Interviewer: Which surface of the target does this nanobody cover?

Designer: A patch of cytochrome B561 from Pseudomonadota where helices, strands and loops meet, mixing aromatic and charged side chains. Every structure and outcome here is computed rather than measured.

Interviewer: The target sequence is: MLNSTAQIETSNPSRLIRRLCKHWSHKFEVSFDDQQGRIAFGEAQCLLTAGTGSLTAQVQTEDEAQLTRMETVVADHLQRMSADETFNFVWQR

The starting nanobody is: EVQLVESGGRLVRTGGSLRLSCAASGYTDSIGIMGWFRQAPGKEREVVAAIQGIIDSTWYADSVKGRFTISRDNAKNTVYLQMNSLKPEDTAVYYCARVRMRFGGGVVPPPGAYWGQGTQVTVSS

Folding the sequences together gives this model.
């Protein structure tokens, strides 16, 4: 199992969790509350965790090429879910 | 609005190969999460394989894993099922449909899924 994690600063991490999970819920099973979100990409998954002024995104899969693609897709969608914040994703593996 | 048309089913011998096609017509960005299902006489429809284009991942039922390959061609709005090493128990009407992915790796059709007429695959001994 391969993992990659990024933390971003945001004024409303729970809103980002809710918006991303709702956006994908018709294609993927999701589970979320104000603190955590989980999205099933098949055998891979994305985990979102709210912190104080921050959101942590973790992507997990067994395929390295798929991991790179997930980093890009998750970052792009989180950026699109915010109207007025610009995020800097630094993924750590 | 979206219509799905299955094709390619025919009679083949045990051990043979066959490729099924699922063409989507009408407005659609939906080709990204598609699956193949099958229904043998007297049995419930079961999911066989699924593909999603968001992270380019696939899912297969245990009964076909290693023998069947799902793929897609976005330019043609078409999803394929390559079936190798066919067995008599693969005999069924094969359908394509949209799917939703579940925790634990399973797939299901969303409520109100559209089903076409399917394409008959018959595997003789």
């Amino acid at each position: 199992m391969l993992n990659s994690t990024a933390q971003i600063e945001t004024s409303n991490p729970s809103r980002l969790i809710r918006r991303l999970c709702k956006h994908w819920s018709h294609k993927f099973e999701v589970s979320f509350d104000d603190q955590q979100g989980r999205i099933a990409f098949g055998e891979a998954q994305c985990l979102l965790t709210a912190g104080t002024g921050s959101l942590t995104a973790q992507v997990q899969t067994e395929d390295e090429a798929q991991l790179t693609r997930m980093e890009t897709v998750v970052a792009d969608h989180l950026q699109r879910m915010s109207a007025d914040e610009t995020f800097n994703f630094v993924w750590q593996r | 609005e979206v219509q799905l048309v299955e094709s390619g089913g025919r009679l083949v011998r045990t051990g043979g190969s066959l490729r099924l096609s699922c063409a989507a017509s009408g407005y659609t960005d939906s080709i990204g999460i598609m699956g193949w299902f099958r229904q043998a006489p007297g049995k419930e429809r079961e999911v066989v394989a699924a593909i999603q284009g968001i992270i380019d991942s696939t899912w297969y039922a245990d009964s076909v894993k290693g023998r069947f390959t799902i793929s897609r061609d976005n330019a043609k709005n078409t999803v394929y099922l390559q079936m190798n090493s066919l067995k008599p128990e693969d005999t069924a009407v094969y359908y394509c449909a949209r799917v939703r992915m579940r925790f634990g790796g399973g797939v299901v059709p969303p409520p109100g899924a559209y089903w076409g007429q399917g394409t008959q695959v018959t595997v003789s001994s």

Numbering is sequential along each chain, without an antibody scheme. What happens when the binder takes Ile54 to Val in CDR2 and Arg102 to Leu in CDR3?

Designer: Ile54 rests on target Phe28, while Arg102 grazes target Glu29 and Ala40. The pair is predicted to be strongly beneficial and is kept. Val54 meets target Trp24, Phe28 and Phe41, its backbone hydrogen-bonding to Arg69, and Leu102 lies against target Glu29. Valine may fit the aromatic cluster better, but neither substitution can take sole credit.

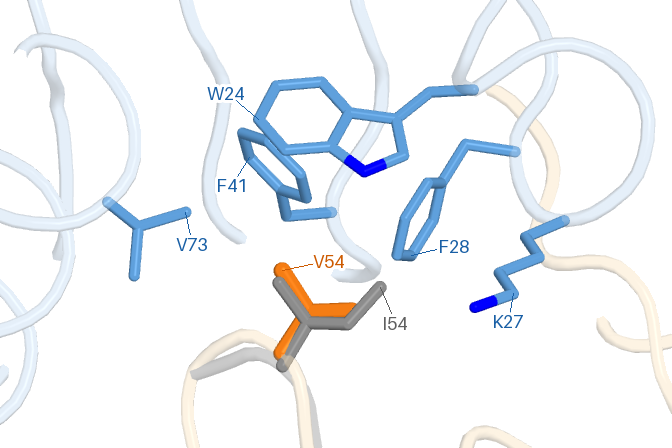
Ile54 to Val near target Trp24, Phe28 and Phe41, with the old side chain gray, the new orange and target residues blue. Dashes in these pictures mark polar contacts in a single prediction; the discussion ignores those that don't recur across predictions.

Interviewer: What about Gln52 to Val in CDR2, with Met101 to Gln in CDR3?

Designer: Both original residues touch target Phe28; Met101 also meets target Gly42 and pairs backbones with Lys27 and Glu29. Against the best design so far, this is computed to be highly unfavorable. No reliable pose emerges, so contacts cannot explain it.

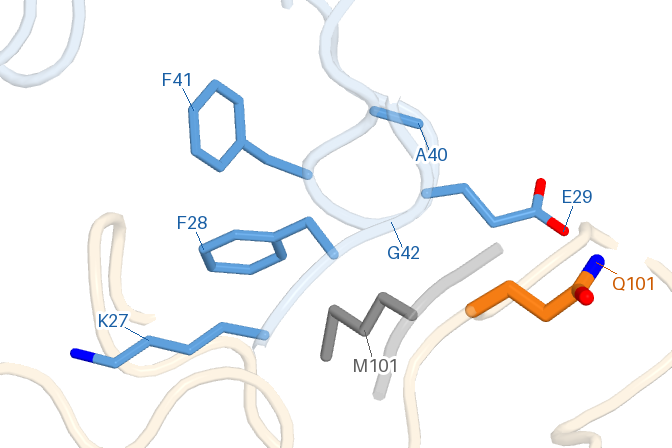
Met101 to Gln near target Lys27, Phe28 and Glu29.

Interviewer: And Met101 to Tyr alone?

Designer: Starting from those same methionine contacts, the predicted effect is strongly negative. Tyrosine preserves them, but binder Val54 loses target Trp24 and binder Ile55 loses target Phe41. In this setting, the ring may disturb CDR2.

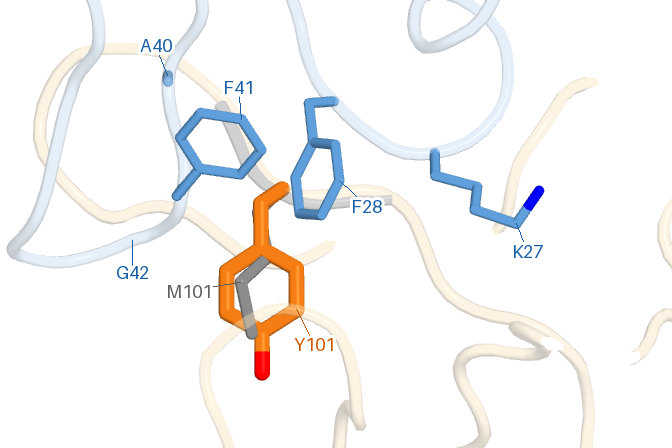
Met101 to Tyr near target Phe28 and Gly42.

Interviewer: How does Pro110 to Ala in CDR3 fare?

Designer: Proline only brushes target His26. The substitution is predicted to be advantageous and carries forward. Alanine makes no consistent target contact, so the interface offers no explanation.

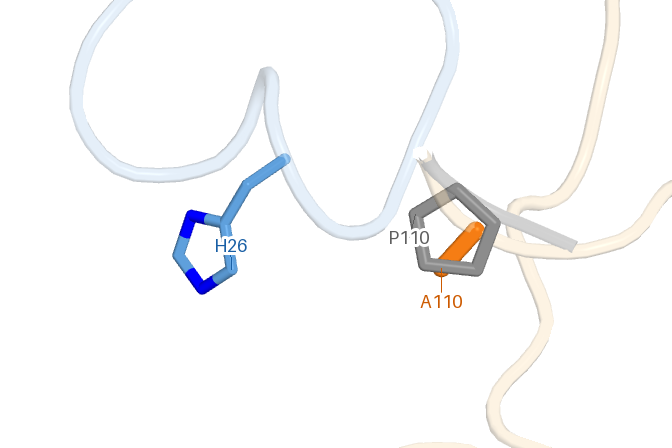
Pro110 to Ala beside target His26.

Interviewer: What does Ile55 to Trp do in CDR2?

Designer: Isoleucine sits against target Phe41, Gln66 and Met70. Replacing it this way is predicted to be severely damaging. Tryptophan reaches target Phe41, Arg69, Met70 and Val73, but binder Val54 trades target Trp24 and Phe28 for Val73, and binder Asp56 loses its salt bridge to target Arg69. The bulky ring probably displaces its neighbors.

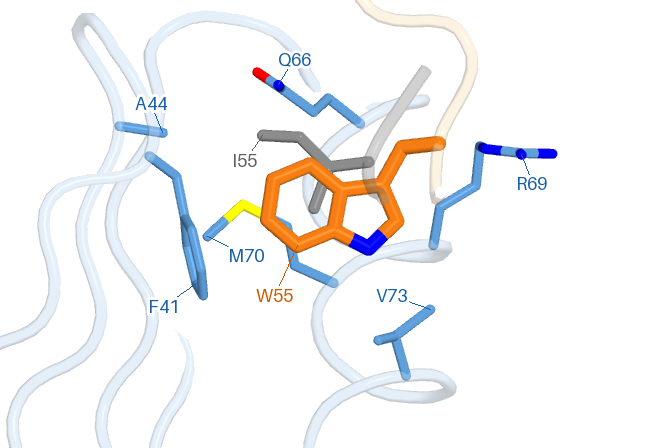
Ile55 to Trp among target Phe41, Arg69, Met70 and Val73.

Interviewer: And Ile33 to Gln in CDR1?

Designer: Isoleucine leans on target Lys27 and Phe28. The substitution is computed to be unfavorable. Glutamine keeps the lysine contact and hydrogen-bonds to its backbone but loses Phe28, suggesting that nonpolar cover of that ring matters more.

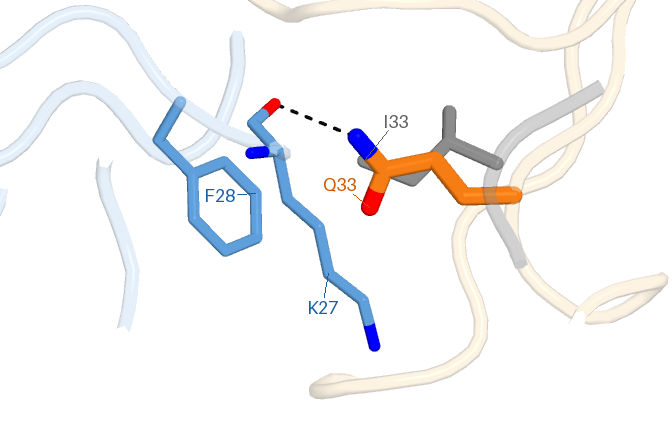
Ile33 to Gln beside target Lys27 and Phe28.

Interviewer: What about its neighbor, Gly32 to Asp?

Designer: Glycine has no lasting contact with the target. The predicted effect is positive, and Asp32 joins the best design so far. It forms a salt bridge with target Lys27, a pairing of opposite charges that likely explains the gain.

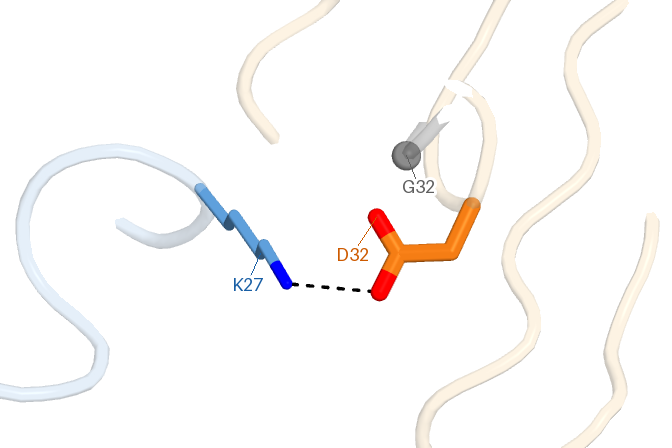
Gly32 to Asp beside target Lys27.

Interviewer: What follows from Asp56 to Lys in CDR2?

Designer: Aspartate forms the salt bridge with target Arg69. Reversing the charge is predicted to be strongly deleterious. Lysine only skims target Gln66 and Arg69, and the pose shifts: binder Asp29 and Ile31 gain contacts, while binder Ile33, Gln52 and Gly53 lose some. Repulsion from the arginine is a plausible cause.

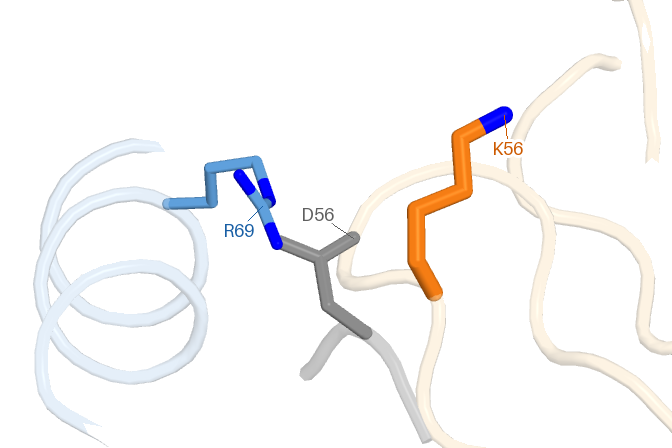
Asp56 to Lys near target Arg69, with the old binder overlaid on the new pose.

Interviewer: And Val54 to Tyr, with Phe103 to Asn in CDR3?

Designer: Val54 occupies the aromatic cluster, while Phe103 spans target Glu29, Val30, Ser31, Arg38 and Ala40. This design is computed to be highly unfavorable. Tyr54 adds target Lys27, Val73 and His77 but gives up Phe41 and Arg69. Asn103 retains target Glu29 and hydrogen-bonds to Arg38, covering much less of the strands. That loss may matter, though the two effects are entangled.

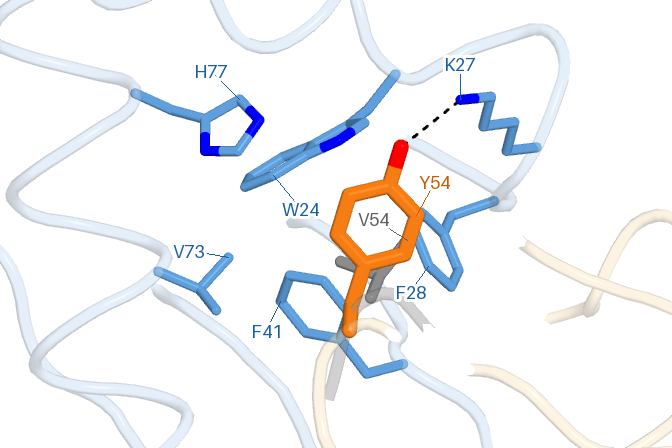
Val54 to Tyr among target Trp24, Lys27, Phe28 and His77.

Interviewer: What does Met101 to Tyr do now that the binder has Asp32 and Ala110?

Designer: Methionine still touches target Phe28 and Gly42 and pairs backbones with Lys27 and Glu29. This time the substitution is predicted to be neutral, and methionine stays. Tyrosine keeps those contacts without the earlier CDR2 losses, so its effect may depend on the surrounding design.

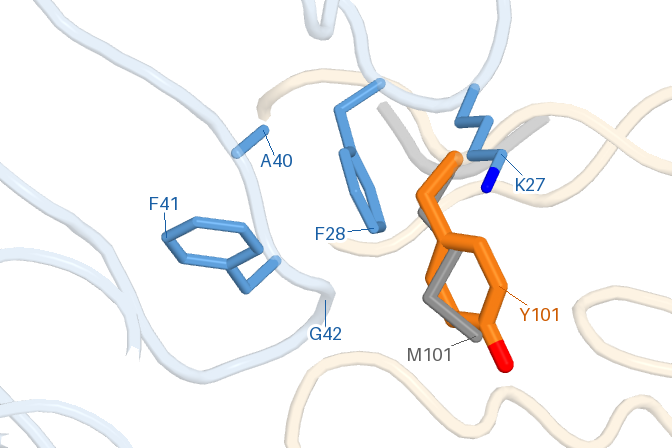
Met101 to Tyr near target Lys27, Phe28 and Gly42.

Interviewer: How about Phe103 to Tyr?

Designer: Phenylalanine lies across the target strands, its backbone bonded to Glu29. The predicted effect is negative. Tyrosine adds hydrogen bonds to target Ser31 and Arg38 but loses packing against Ser31. Those bonds may not repay the cost of stripping water from the hydroxyl.

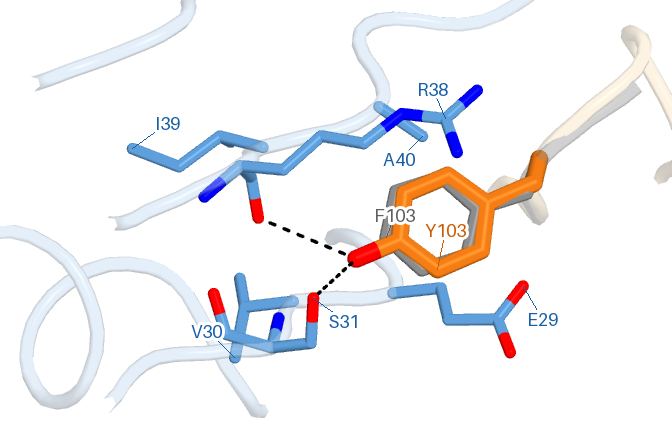
Phe103 to Tyr near target Val30, Ser31 and Arg38.

Interviewer: And Leu102 to Met?

Designer: Leucine rests against target Glu29. Methionine is predicted to be tolerated, without gain, so leucine remains. The contact is unchanged, as seems reasonable for a similarly sized nonpolar chain.

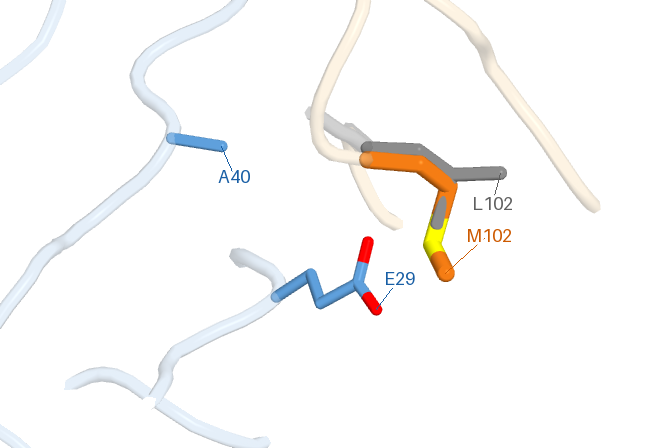
Leu102 to Met beside target Glu29 and Ala40.

Interviewer: What comes of Gln52 to Phe?

Designer: Glutamine touches target Phe28. The substitution is predicted to be damaging. The new ring keeps that contact, but despite gains elsewhere, binder Val54 loses target Trp24 and binder Ile55 loses target Gln66 and Met70. Extra bulk probably reseats CDR2.

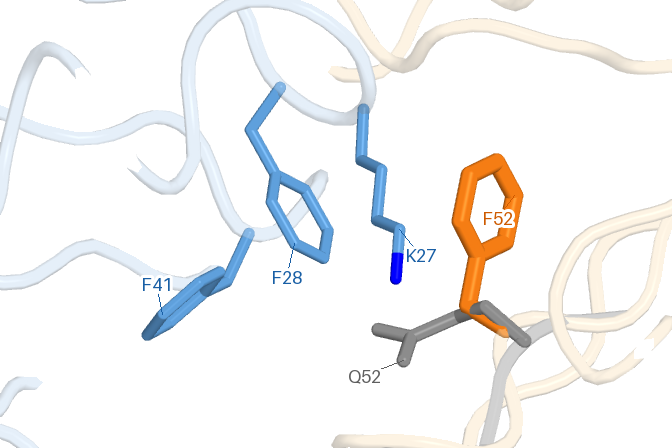
Gln52 to Phe near target Lys27, Phe28 and Phe41.

Interviewer: And Val54 to Tyr, with Arg100 to Lys in CDR3?

Designer: Val54 meets the aromatic cluster; Arg100 runs along target His26 through Glu29 and hydrogen-bonds to the Ser25 backbone. The pair is predicted to be neutral and is not kept. Tyr54 hydrogen-bonds to target Trp24 and Lys27, while Lys100 retains all but target His26. This hints that Asn103 drives the earlier pair's decline, although Tyr54 is not isolated in either.

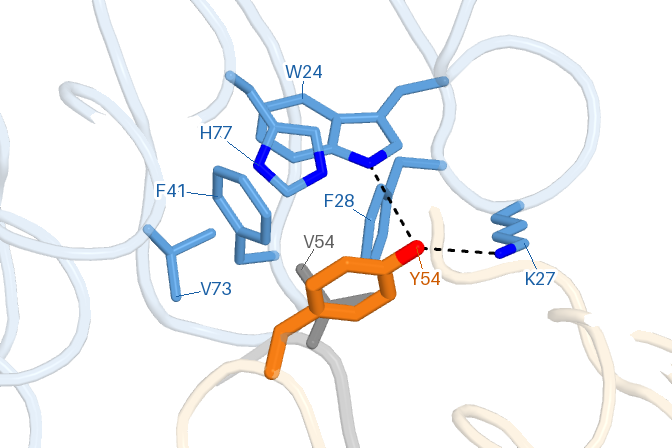
Val54 to Tyr near target Trp24, Lys27 and His77.

Interviewer: What about Leu102 to Trp?

Designer: Leucine's partner is still target Glu29. Tryptophan is predicted to be strongly deleterious. The binder cannot be placed with confidence, so excess bulk is only a guess at the cause.

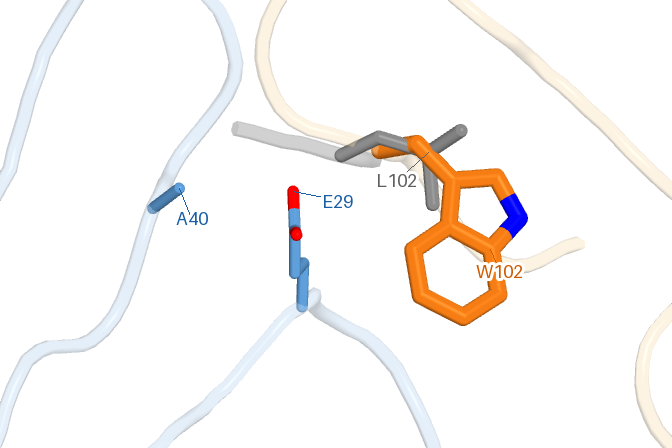
Leu102 to Trp beside target Glu29 and Ala40.

Interviewer: How does Gly53 to Ala in CDR2 fare?

Designer: The glycine backbone hydrogen-bonds to target Arg69. Alanine is computed to make no real difference, and glycine stays. The bond persists and binder Asp56 gains packing against that arginine, so a methyl group apparently fits.

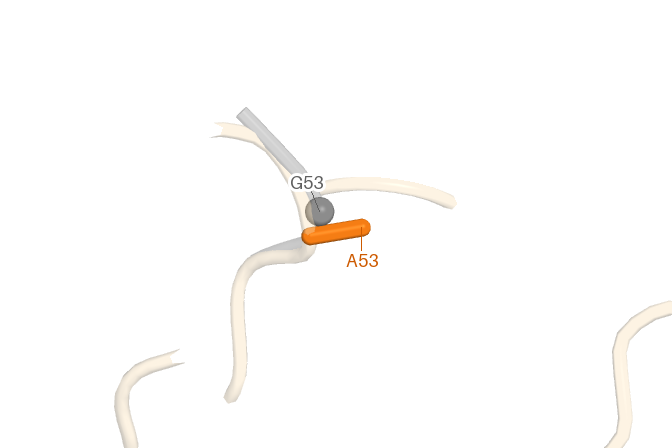
Gly53 to Ala, with no target residue near enough to draw.

Interviewer: And Ile55 to Val?

Designer: Isoleucine contacts target Phe41, Gln66 and Met70. The substitution is computed to be favorable and is kept. Valine nestles against target Phe41, Met70 and Val73, its backbone bonding to Gln66, while binder Asp56 gains packing against target Arg69. The shorter chain may let the loop settle closer.

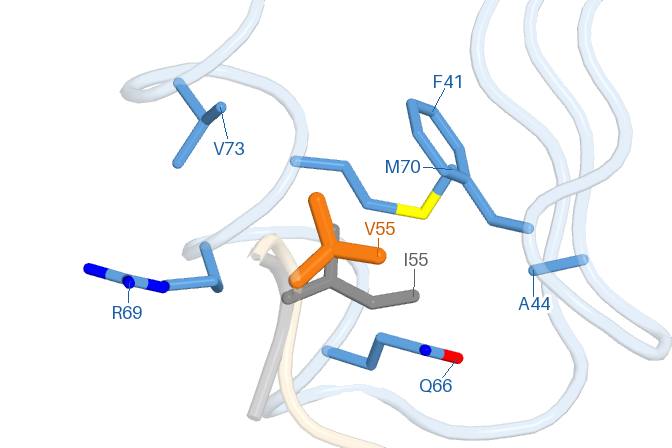
Ile55 to Val among target Phe41, Gln66, Met70 and Val73.

Interviewer: Which design is best overall?

Designer: The one combining Gly32 to Asp, Ile54 to Val, Ile55 to Val, Arg102 to Leu and Pro110 to Ala. Relative to the start, the predicted effect is strongly positive, with a confidently modelled interface.

Its sequence is: EVQLVESGGRLVRTGGSLRLSCAASGYTDSIDIMGWFRQAPGKEREVVAAIQGVVDSTWYADSVKGRFTISRDNAKNTVYLQMNSLKPEDTAVYYCARVRMLFGGGVVPAPGAYWGQGTQVTVSS

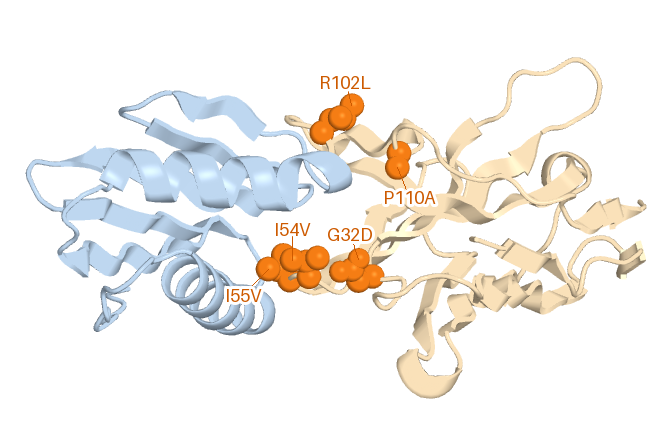
The final complex, with the target pale blue, the binder pale orange and substituted side chains as orange spheres.

Interviewer: What does this target want from a binder?

Designer: The predictions favor compact nonpolar side chains at binder positions 54 and 55, against target Trp24, Phe28, Phe41, Met70 and Val73, with binder Ile33 also covering Phe28. They favor acidic residues at binder positions 32 and 56, facing target Lys27 and Arg69. In CDR3, they support Arg100 and Met101 along target Ser25 through Glu29, a medium nonpolar chain at 102, and phenylalanine at 103 across the strands.

They disfavor large rings at binder positions 52, 55 and 102, positive charge at 56, and trading nonpolar packing for hydrogen bonds at 33 or 103. Tyrosine at 101 is at best neutral.